# Supplementary note: paired side-chain swaps in a minibinder against an extradiol ring-cleavage dioxygenase

The target is an extradiol ring-cleavage dioxygenase from Actinomycetota, possibly one domain of it; enzymes of this class open the aromatic rings of catechol-like compounds.

Target sequence: MSLDRFNPDLAVHRLVQELKRDRILREEFERDPAAVAERSGLSAAEVAAIRGRDFKALFELGMHPFLLGQLSRLIFGTTEGTATSAAAEALVASLRGEDAPAS

The binder is an 82-residue minibinder, and it starts from this sequence.

Starting binder sequence: NETKEEKIERLIEKGEELASLPTKDVWIMSFDDTLEFLNAFKKAGVIKTLEDIIDFLEMAVEEYEPDLEAAAEEEEEEEESQ

The target site is mostly helical and has two characters. One part is basic, with K20, R21, R23, R26, R73 and R96. The other is greasy, with F59, P65, F66, L67, L91 and L95. The binder meets it with a loop around W27 and with its helices 2 and 3. Structures and binding effects alike come from a structure prediction model's judgement of the interface, not from measurement. Each mutant carries two swaps and is compared with the best design so far, called the reference.

## E to Q at position 36, D to Y at position 55

Should E to Q at position 36 and D to Y at position 55 be made, recognition of the target is predicted to continue essentially unaltered. The reference stays as it is. Binder E36, on helix 2, packs against target T84 and hydrogen-bonds to S85; Q36 keeps only the packing. On helix 3, D55 touches L3 and hydrogen-bonds to H64. Y55 packs on L3, H64 and P65, while its backbone bonds to H64. The larger aromatic side chain possibly makes up for the polar contacts lost.

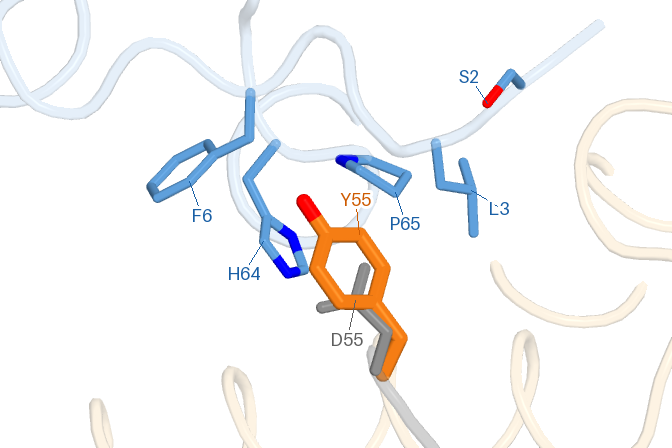
Close-up of D55Y with target residues L3, F6, H64 and P65 among those drawn; the old side chain is gray, the new one orange and the target blue. Throughout, dashed lines are the polar contacts of just the one model drawn; the discussion ignores those that don't recur across predictions.

## D to H at position 33, T to Y at position 49

The binder bearing D to H at position 33 and T to Y at position 49 is predicted to underperform the reference by a wide margin, and is not carried forward. In the reference, D33 on helix 2 hydrogen-bonds to T84 and packs against it, while T49, in a loop, only grazes M1. The mutant's placement on the target is too uncertain for its new contacts to be read, so they cannot explain the loss or divide it between the swaps.

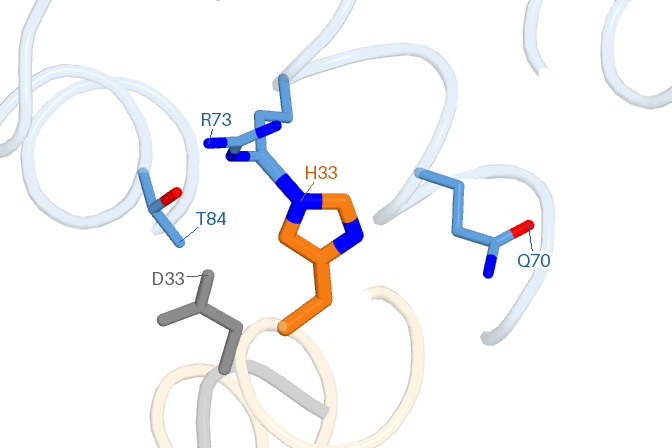
Close-up of D33H with target residues Q70, R73 and T84.

## F to I at position 41, E to K at position 63

Quick pass on F to I at position 41 with E to K at position 63: the pair seems to hurt predicted binding badly. The reference is kept. F41, on helix 2, covers P65, L68, G69, L91 and L95. E63, on helix 3, forms a salt bridge with K20, hydrogen-bonds to Q17 and packs on K20 and F66. Again no trustworthy pose shows what replaces these contacts. One plausible factor is charge, since K63 would bring a positive group to a spot where E63 had paired with a lysine.

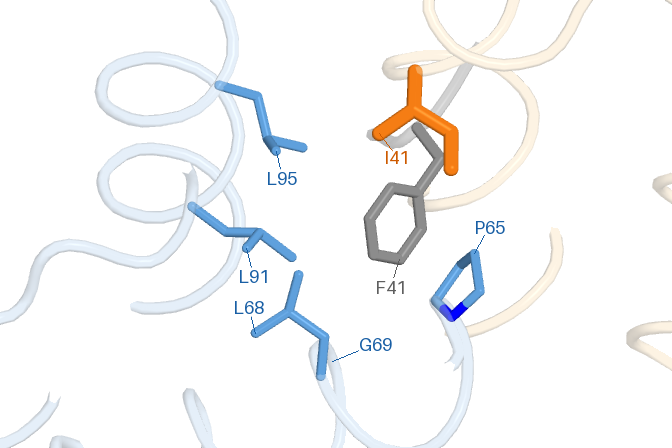
Close-up of F41I with target residues P65, L68, G69, L91 and L95.

## M to P at position 29, P to A at position 66

M to P at position 29 together with P to A at position 66 improves predicted binding, and the double mutant becomes the new reference. The direct contacts do not obviously account for this. M29, in the loop, packs on Q70 and R73, whereas P29 only brushes Q70. P66, on helix 3, has no steady target contact, and A66 makes just a slight one with R21. The gains lie nearby: the backbone of D25 bonds to R26, W27 reaches T78 and D67 packs on K20. These may contribute, but the two swaps are not separated.

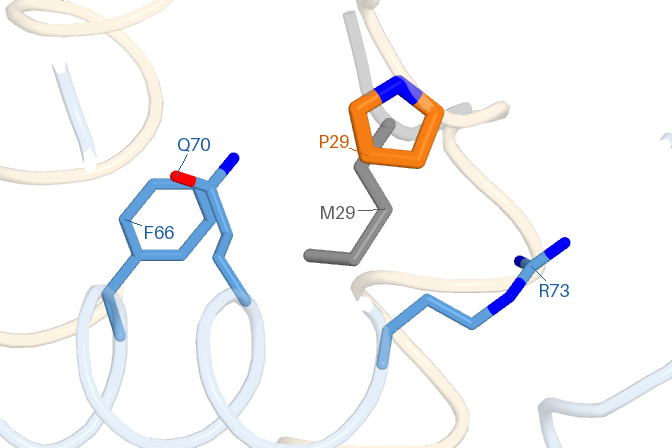
Close-up of M29P with target residues F66, Q70 and R73.

## D to H at position 33, D to P at position 55

In the variant with D to H at position 33 and D to P at position 55, the modelled bond with the target is plainly weaker than in the reference, which remains in place. D33 now forms a salt bridge with R73 as well as its hydrogen bond to T84. H33 keeps the packing on T84 and a hydrogen bond to R73, but not the salt bridge or the T84 bond. P55 still packs on L3. Elsewhere D25 gains a salt bridge with R23, and M59 loses F6. Removing the negative charge that faces R73 is a likely cost, though P55 may share the blame.

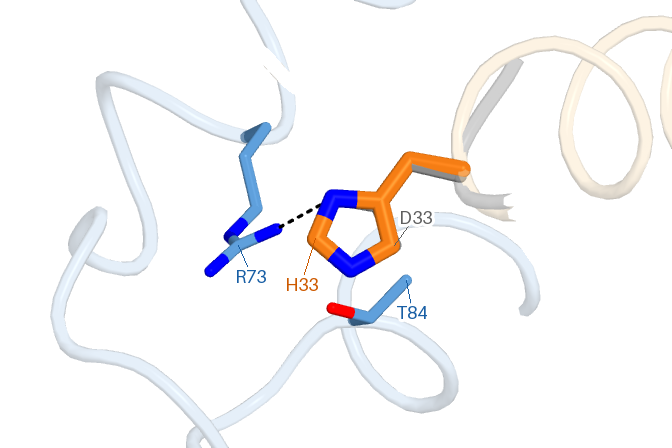
Close-up of D33H with target residues R73 and T84.

## E to K at position 36, E to D at position 63

Should E to K at position 36 and E to D at position 63 be made, recognition of the target is expected to stay about the same. Neither swap is carried forward. K36 retains the packing on T84 but loses the hydrogen bond to S85. D63 preserves the K20 salt bridge, the Q17 hydrogen bond and the packing on F66; it adds a hydrogen bond to Q70 and gives up L67. P29 gains packing on Q70, while D25 loses its backbone bond to R26. Keeping an acid at position 63 probably helps to hold the balance.

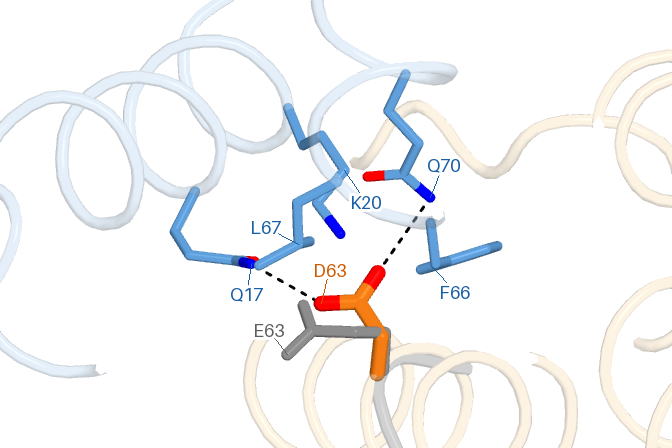
Close-up of E63D with target residues Q17, K20, F66, L67 and Q70.

## T to K at position 34, F to I at position 56

The binder bearing T to K at position 34 and F to I at position 56 is predicted to underperform the reference severely, so the reference is unchanged. K34 still packs on F66, as T34 did. F56, on helix 3, sits against P65 and F66, but I56 keeps only F66. Contacts from D25 to R26, M59 to F6 and D67 to K20 also disappear, while P29 gains Q70. The smaller, non-aromatic I56 may cover this greasy patch less well, although K34 is not cleared.

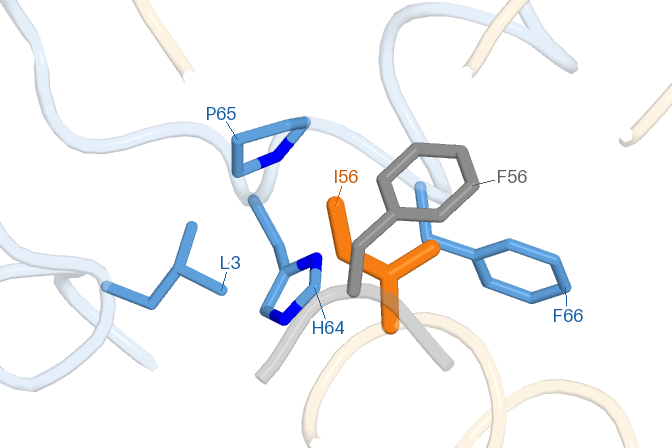
Close-up of F56I with target residues L3, H64, P65 and F66.

## F to L at position 56, Y to R at position 64

Quick pass on F to L at position 56 with Y to R at position 64: the pair seems to hurt predicted binding heavily. It is set aside. L56, like I56 before it, holds F66 but loses P65. Y64 makes a slight contact with F66, and R64 makes no steady one. D25 gains a salt bridge with R23, and W27 and P29 both gain Q70, but V26 loses R21, M59 loses F6 and E63 loses L67. Loss of the aromatic ring at position 56 is again a reasonable suspect, without being isolated.

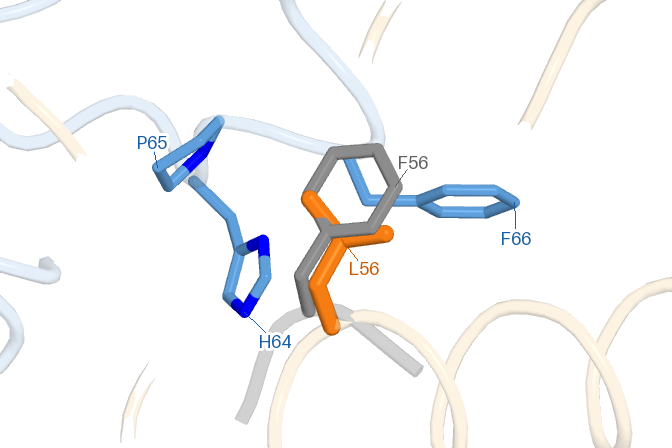
Close-up of F56L with target residues H64, P65 and F66.

## A to E at position 40, D to E at position 55

A to E at position 40 with D to E at position 55 weakens predicted binding, by a plain margin, and the reference stands. A40, on helix 2, lightly touches A88 and V92; E40 packs on V92. D55 packs on L3, whereas E55 makes only faint contacts with M1, L3 and H64. The S85 bond of E36 is lost, as are contacts from F41 to L68 and A44 to L95, while V46 gains P65. The thinner contact with L3 may matter, but the share of each swap is unknown.

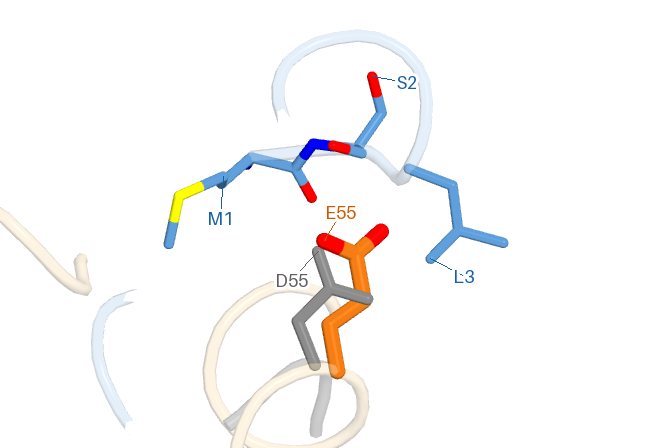
Close-up of D55E with target residues M1, S2 and L3.

## F to H at position 41, E to W at position 63

In the variant with F to H at position 41 and E to W at position 63, the modelled bond with the target is stronger than in the reference. Both swaps are carried forward. H41 gives up L68, G69, L91 and L95, keeping P65, to whose backbone its side chain now hydrogen-bonds. W63 loses the K20 salt bridge and Q17 hydrogen bond, but packs across V16, Q17, K20, F66 and L67. D25 gains a salt bridge with R23, and W27 gains a backbone bond to K20 and packing on Q70; V46 loses L95. The broad aromatic surface of W63 plausibly repays the lost charge pairing, though the swaps are untested apart.

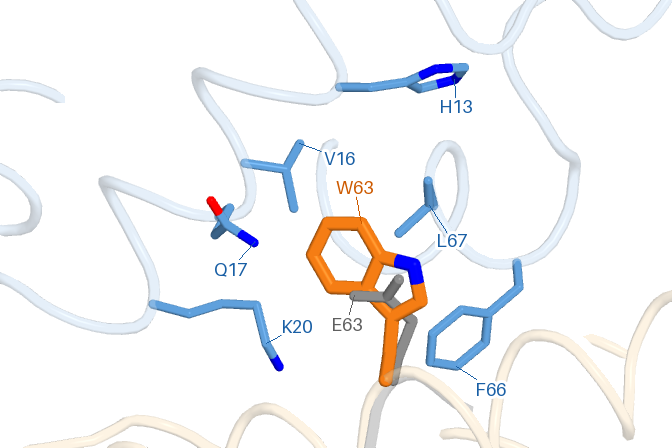
Close-up of E63W with target residues H13, V16, Q17, K20, F66 and L67.

## W to E at position 27, K to E at position 43

Should W to E at position 27 and K to E at position 43 be made, recognition of the target is predicted to deteriorate sharply. The reference is retained. W27 spreads over K20, R26, Q70, R73, L74 and T78. E27 keeps K20 and R26 and gains a salt bridge with R73, but loses the rest and one of two backbone bonds to K20. K43E keeps its V92 and R96 contacts and adds a salt bridge with R96. Salt bridges from D25 to R23 and D33 to R73 vanish, as does the D25 backbone bond to R26. The smaller E27 probably cannot replace the tryptophan's coverage.

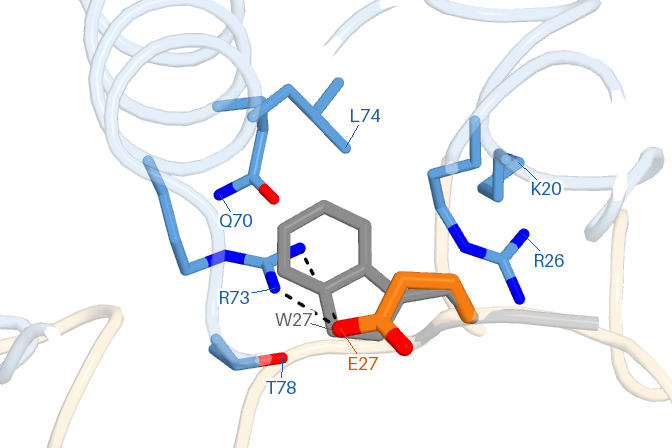
Close-up of W27E with target residues K20, R26, Q70, R73, L74 and T78.

## K to E at position 43, E to L at position 74

The binder bearing K to E at position 43 and E to L at position 74 is predicted to perform like the reference, which is kept. E43 packs on V92, retains the backbone bond to R96 and adds a salt bridge with R96. Position 74, on helix 3, only grazes R21 with either residue. Because K43E is tolerated here, W27E becomes the likelier source of the previous mutant's loss.

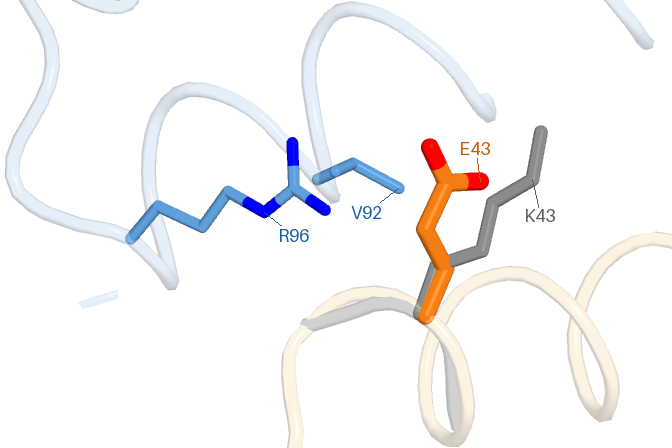
Close-up of K43E, from the mutant that also carries E74L, with target residues V92 and R96.

## K to E at position 43, E to D at position 51

Quick pass on K to E at position 43 with E to D at position 51: the pair seems neutral for predicted binding. Nothing is carried forward. E43 again forms the R96 salt bridge and keeps the backbone bond, packing on both V92 and R96. Position 51 has no steady target contact before or after. The opposite charge suits R96, but the gain seems too small to register.

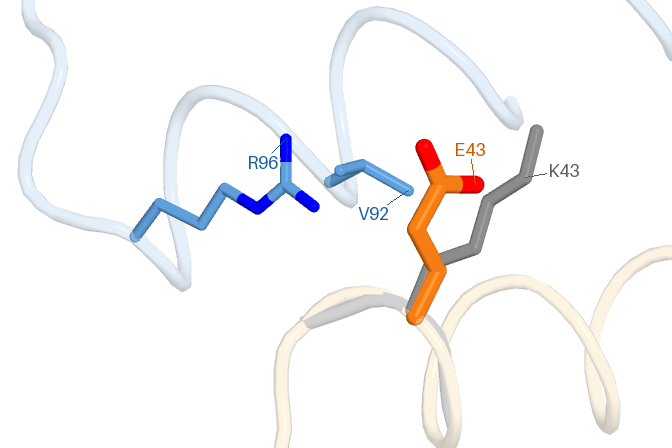
Close-up of K43E, from the mutant that also carries E51D, with target residues V92 and R96.

## D to H at position 33, D to E at position 67

D to H at position 33 with D to E at position 67 weakens predicted binding greatly, and the reference holds. H33 packs on R73 and T84 and hydrogen-bonds to R73, but the salt bridge and T84 hydrogen bond are gone. E67, on helix 3, keeps D67's salt bridges with K20 and R21 and packs on both. W27 loses a backbone bond to K20, E36 loses T84 and A70 loses R21. With charge conserved at position 67, the lost acid at position 33 is the likelier cause, not a proven one.

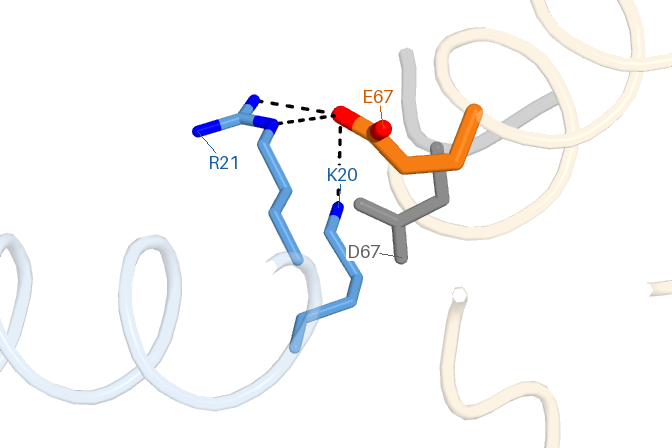
Close-up of D67E with target residues K20 and R21.

## F to T at position 37, A to Q at position 44

In the variant with F to T at position 37 and A to Q at position 44, the modelled bond with the target is far weaker than in the reference, which is unchanged. F37, on helix 2, packs on G69, R73, T84, A87, A88 and L91; T37 keeps G69 alone. Q44 widens A44's contact with L95 to include V92 and R96. H41 gains L91, and V46 gains P65 and L95, but E36 loses T84 and K43 loses V92 and R96. The small, polar T37 probably leaves greasy surface uncovered, though Q44 may also disturb the helix's fit.

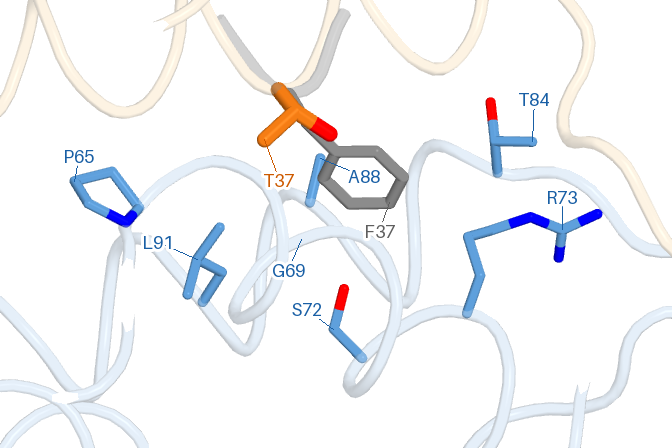
Close-up of F37T with target residues G69, R73, T84, A88 and L91 among those drawn.

## A to R at position 40, D to G at position 55

Should A to R at position 40 and D to G at position 55 be made, recognition of the target is expected to deteriorate, plainly rather than drastically. The reference remains. R40 packs on A88 and V92, where A40 had only slight contacts. G55 barely reaches L3 and H64, while D55 packed on L3. E36 loses T84 and A88, and K43 loses V92; H41 gains L91, and V46 gains P65 and L95. With no side chain, G55 likely gives up useful contact, but R40 could contribute.

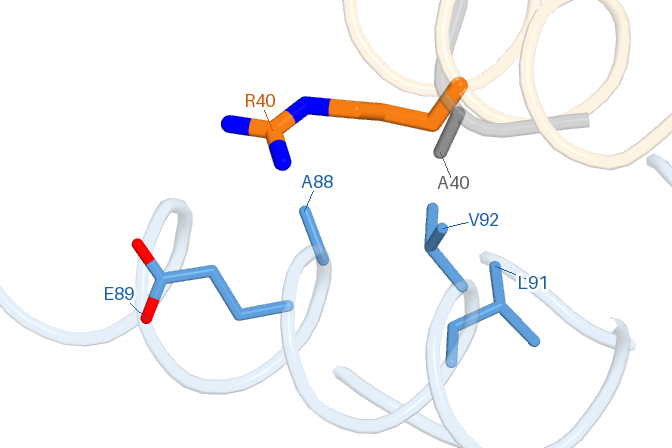
Close-up of A40R with target residues A88, E89, L91 and V92.

## W to H at position 27, F to M at position 56

The binder bearing W to H at position 27 and F to M at position 56 is predicted to fall far short of the reference, and is dropped. H27 keeps a backbone bond pairing and packing with K20, but loses R26, Q70, R73, L74 and T78. M56 still packs on P65 and F66. D25 loses both R23 and R26, while V46 gains L95. Histidine is aromatic but smaller than tryptophan, so reduced coverage at position 27 is a likely contributor.

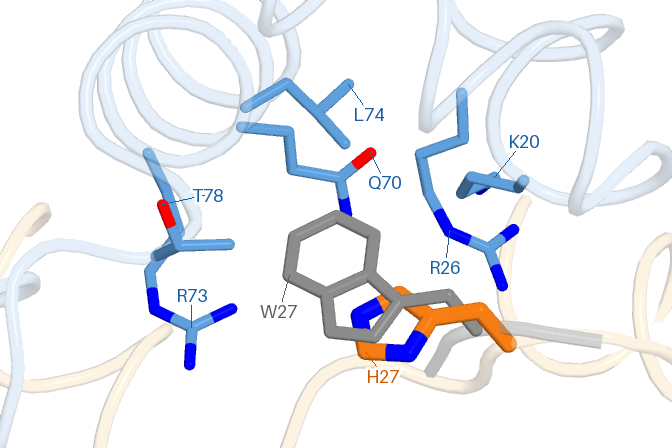
Close-up of W27H with target residues K20, R26, Q70, R73, L74 and T78.

## V to I at position 46, F to L at position 56

Quick pass on V to I at position 46 with F to L at position 56: the pair seems to hurt predicted binding strongly. The reference is kept. I46, in a loop, packs on F59 just as V46 does. L56 keeps P65 this time and loses F66. H41 gains L91 and L95, but D25 loses R23, W27 loses a backbone bond to K20 and F37 loses L91. The missing ring at position 56 may again be costly; the role of I46 stays open.

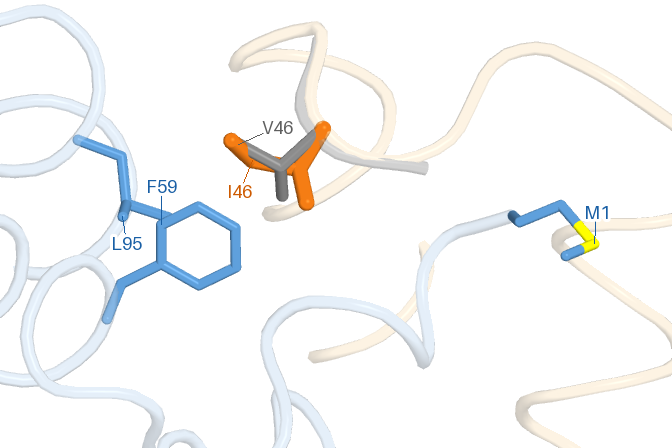
Close-up of V46I, from the mutant that also carries F56L, with target residues M1, F59 and L95.

## V to I at position 46, D to Y at position 52

V to I at position 46 with D to Y at position 52 weakens predicted binding by a large margin, and neither swap is adopted. In the reference, V46 packs on F59 and D52, on helix 3, packs on M1. The mutant has no dependable predicted placement, so its contacts offer no explanation and the swaps cannot be told apart.

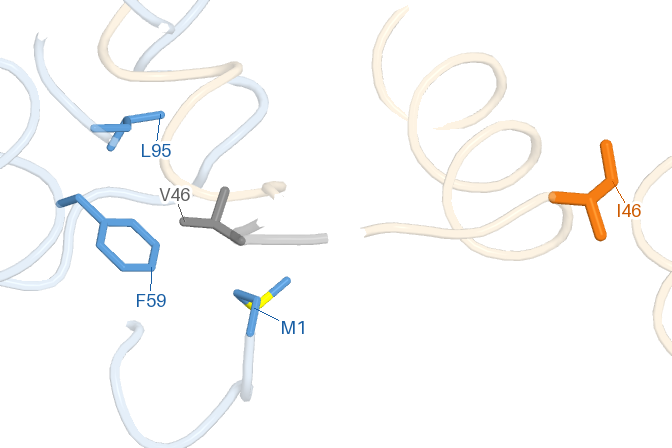
Close-up of V46I, from the mutant that also carries D52Y, laid onto the earlier design's pose, with target residues M1, F59 and L95.

## The final design

The best design overall is the reference carrying M29P, P66A, F41H and E63W. It is predicted to bind far better than the starting design, with a confidently modelled interface.

Final binder sequence: NETKEEKIERLIEKGEELASLPTKDVWIPSFDDTLEFLNAHKKAGVIKTLEDIIDFLEMAVEWYEADLEAAAEEEEEEEESQ

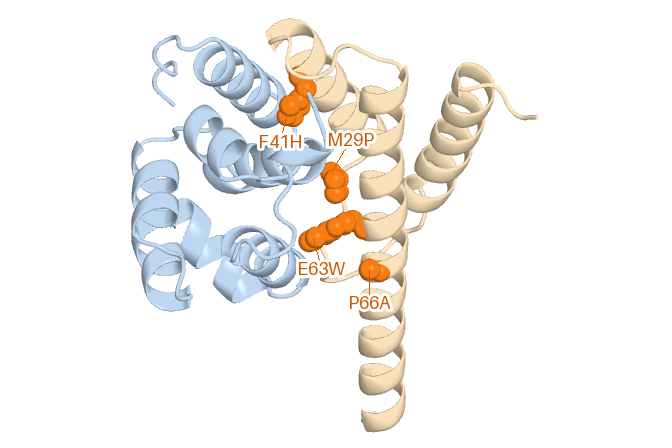
The whole final complex, with the target pale blue, the binder pale orange and the side chains that differ from the start shown as orange spheres.

## What this target wants from a binder

The predictions favor large aromatic side chains where the binder covers the target's mixed greasy and basic surface. W27 is the clearest case: both replacements lose heavily, and K43E, the partner of W27E, is neutral in two other mutants. At position 56, phenylalanine is favored against P65 and F66; isoleucine, leucine and methionine all accompany large losses, though always with a second swap. F37 appears to fill a similar role near A87, A88 and L91, on the evidence of one paired mutant.

Position 63 accepts more than one solution. An acid can pair with K20, and a tryptophan can pack broadly around it, while lysine is best avoided there. The tryptophan's benefit comes with F41H, so position 41 remains unresolved: histidine is acceptable in that pairing, and isoleucine appears only in a poor one.

An acid is favored at position 33, facing R73 and T84, since histidine accompanies a loss in all three mutants that carry it. Acids at positions 25 and 67 also suit the basic patch in the final model, but no swap tests the need for charge there. Position 43 tolerates either charge, and position 36 tolerates glutamine or lysine in the pairs tried.

Caution is sensible at position 55, where tyrosine is tolerated but proline, glutamate and glycine occur in weaker pairs, and at positions 40 and 46, where every swap tried accompanies a loss. P29 and A66 are worth keeping together, as their separate effects are unknown.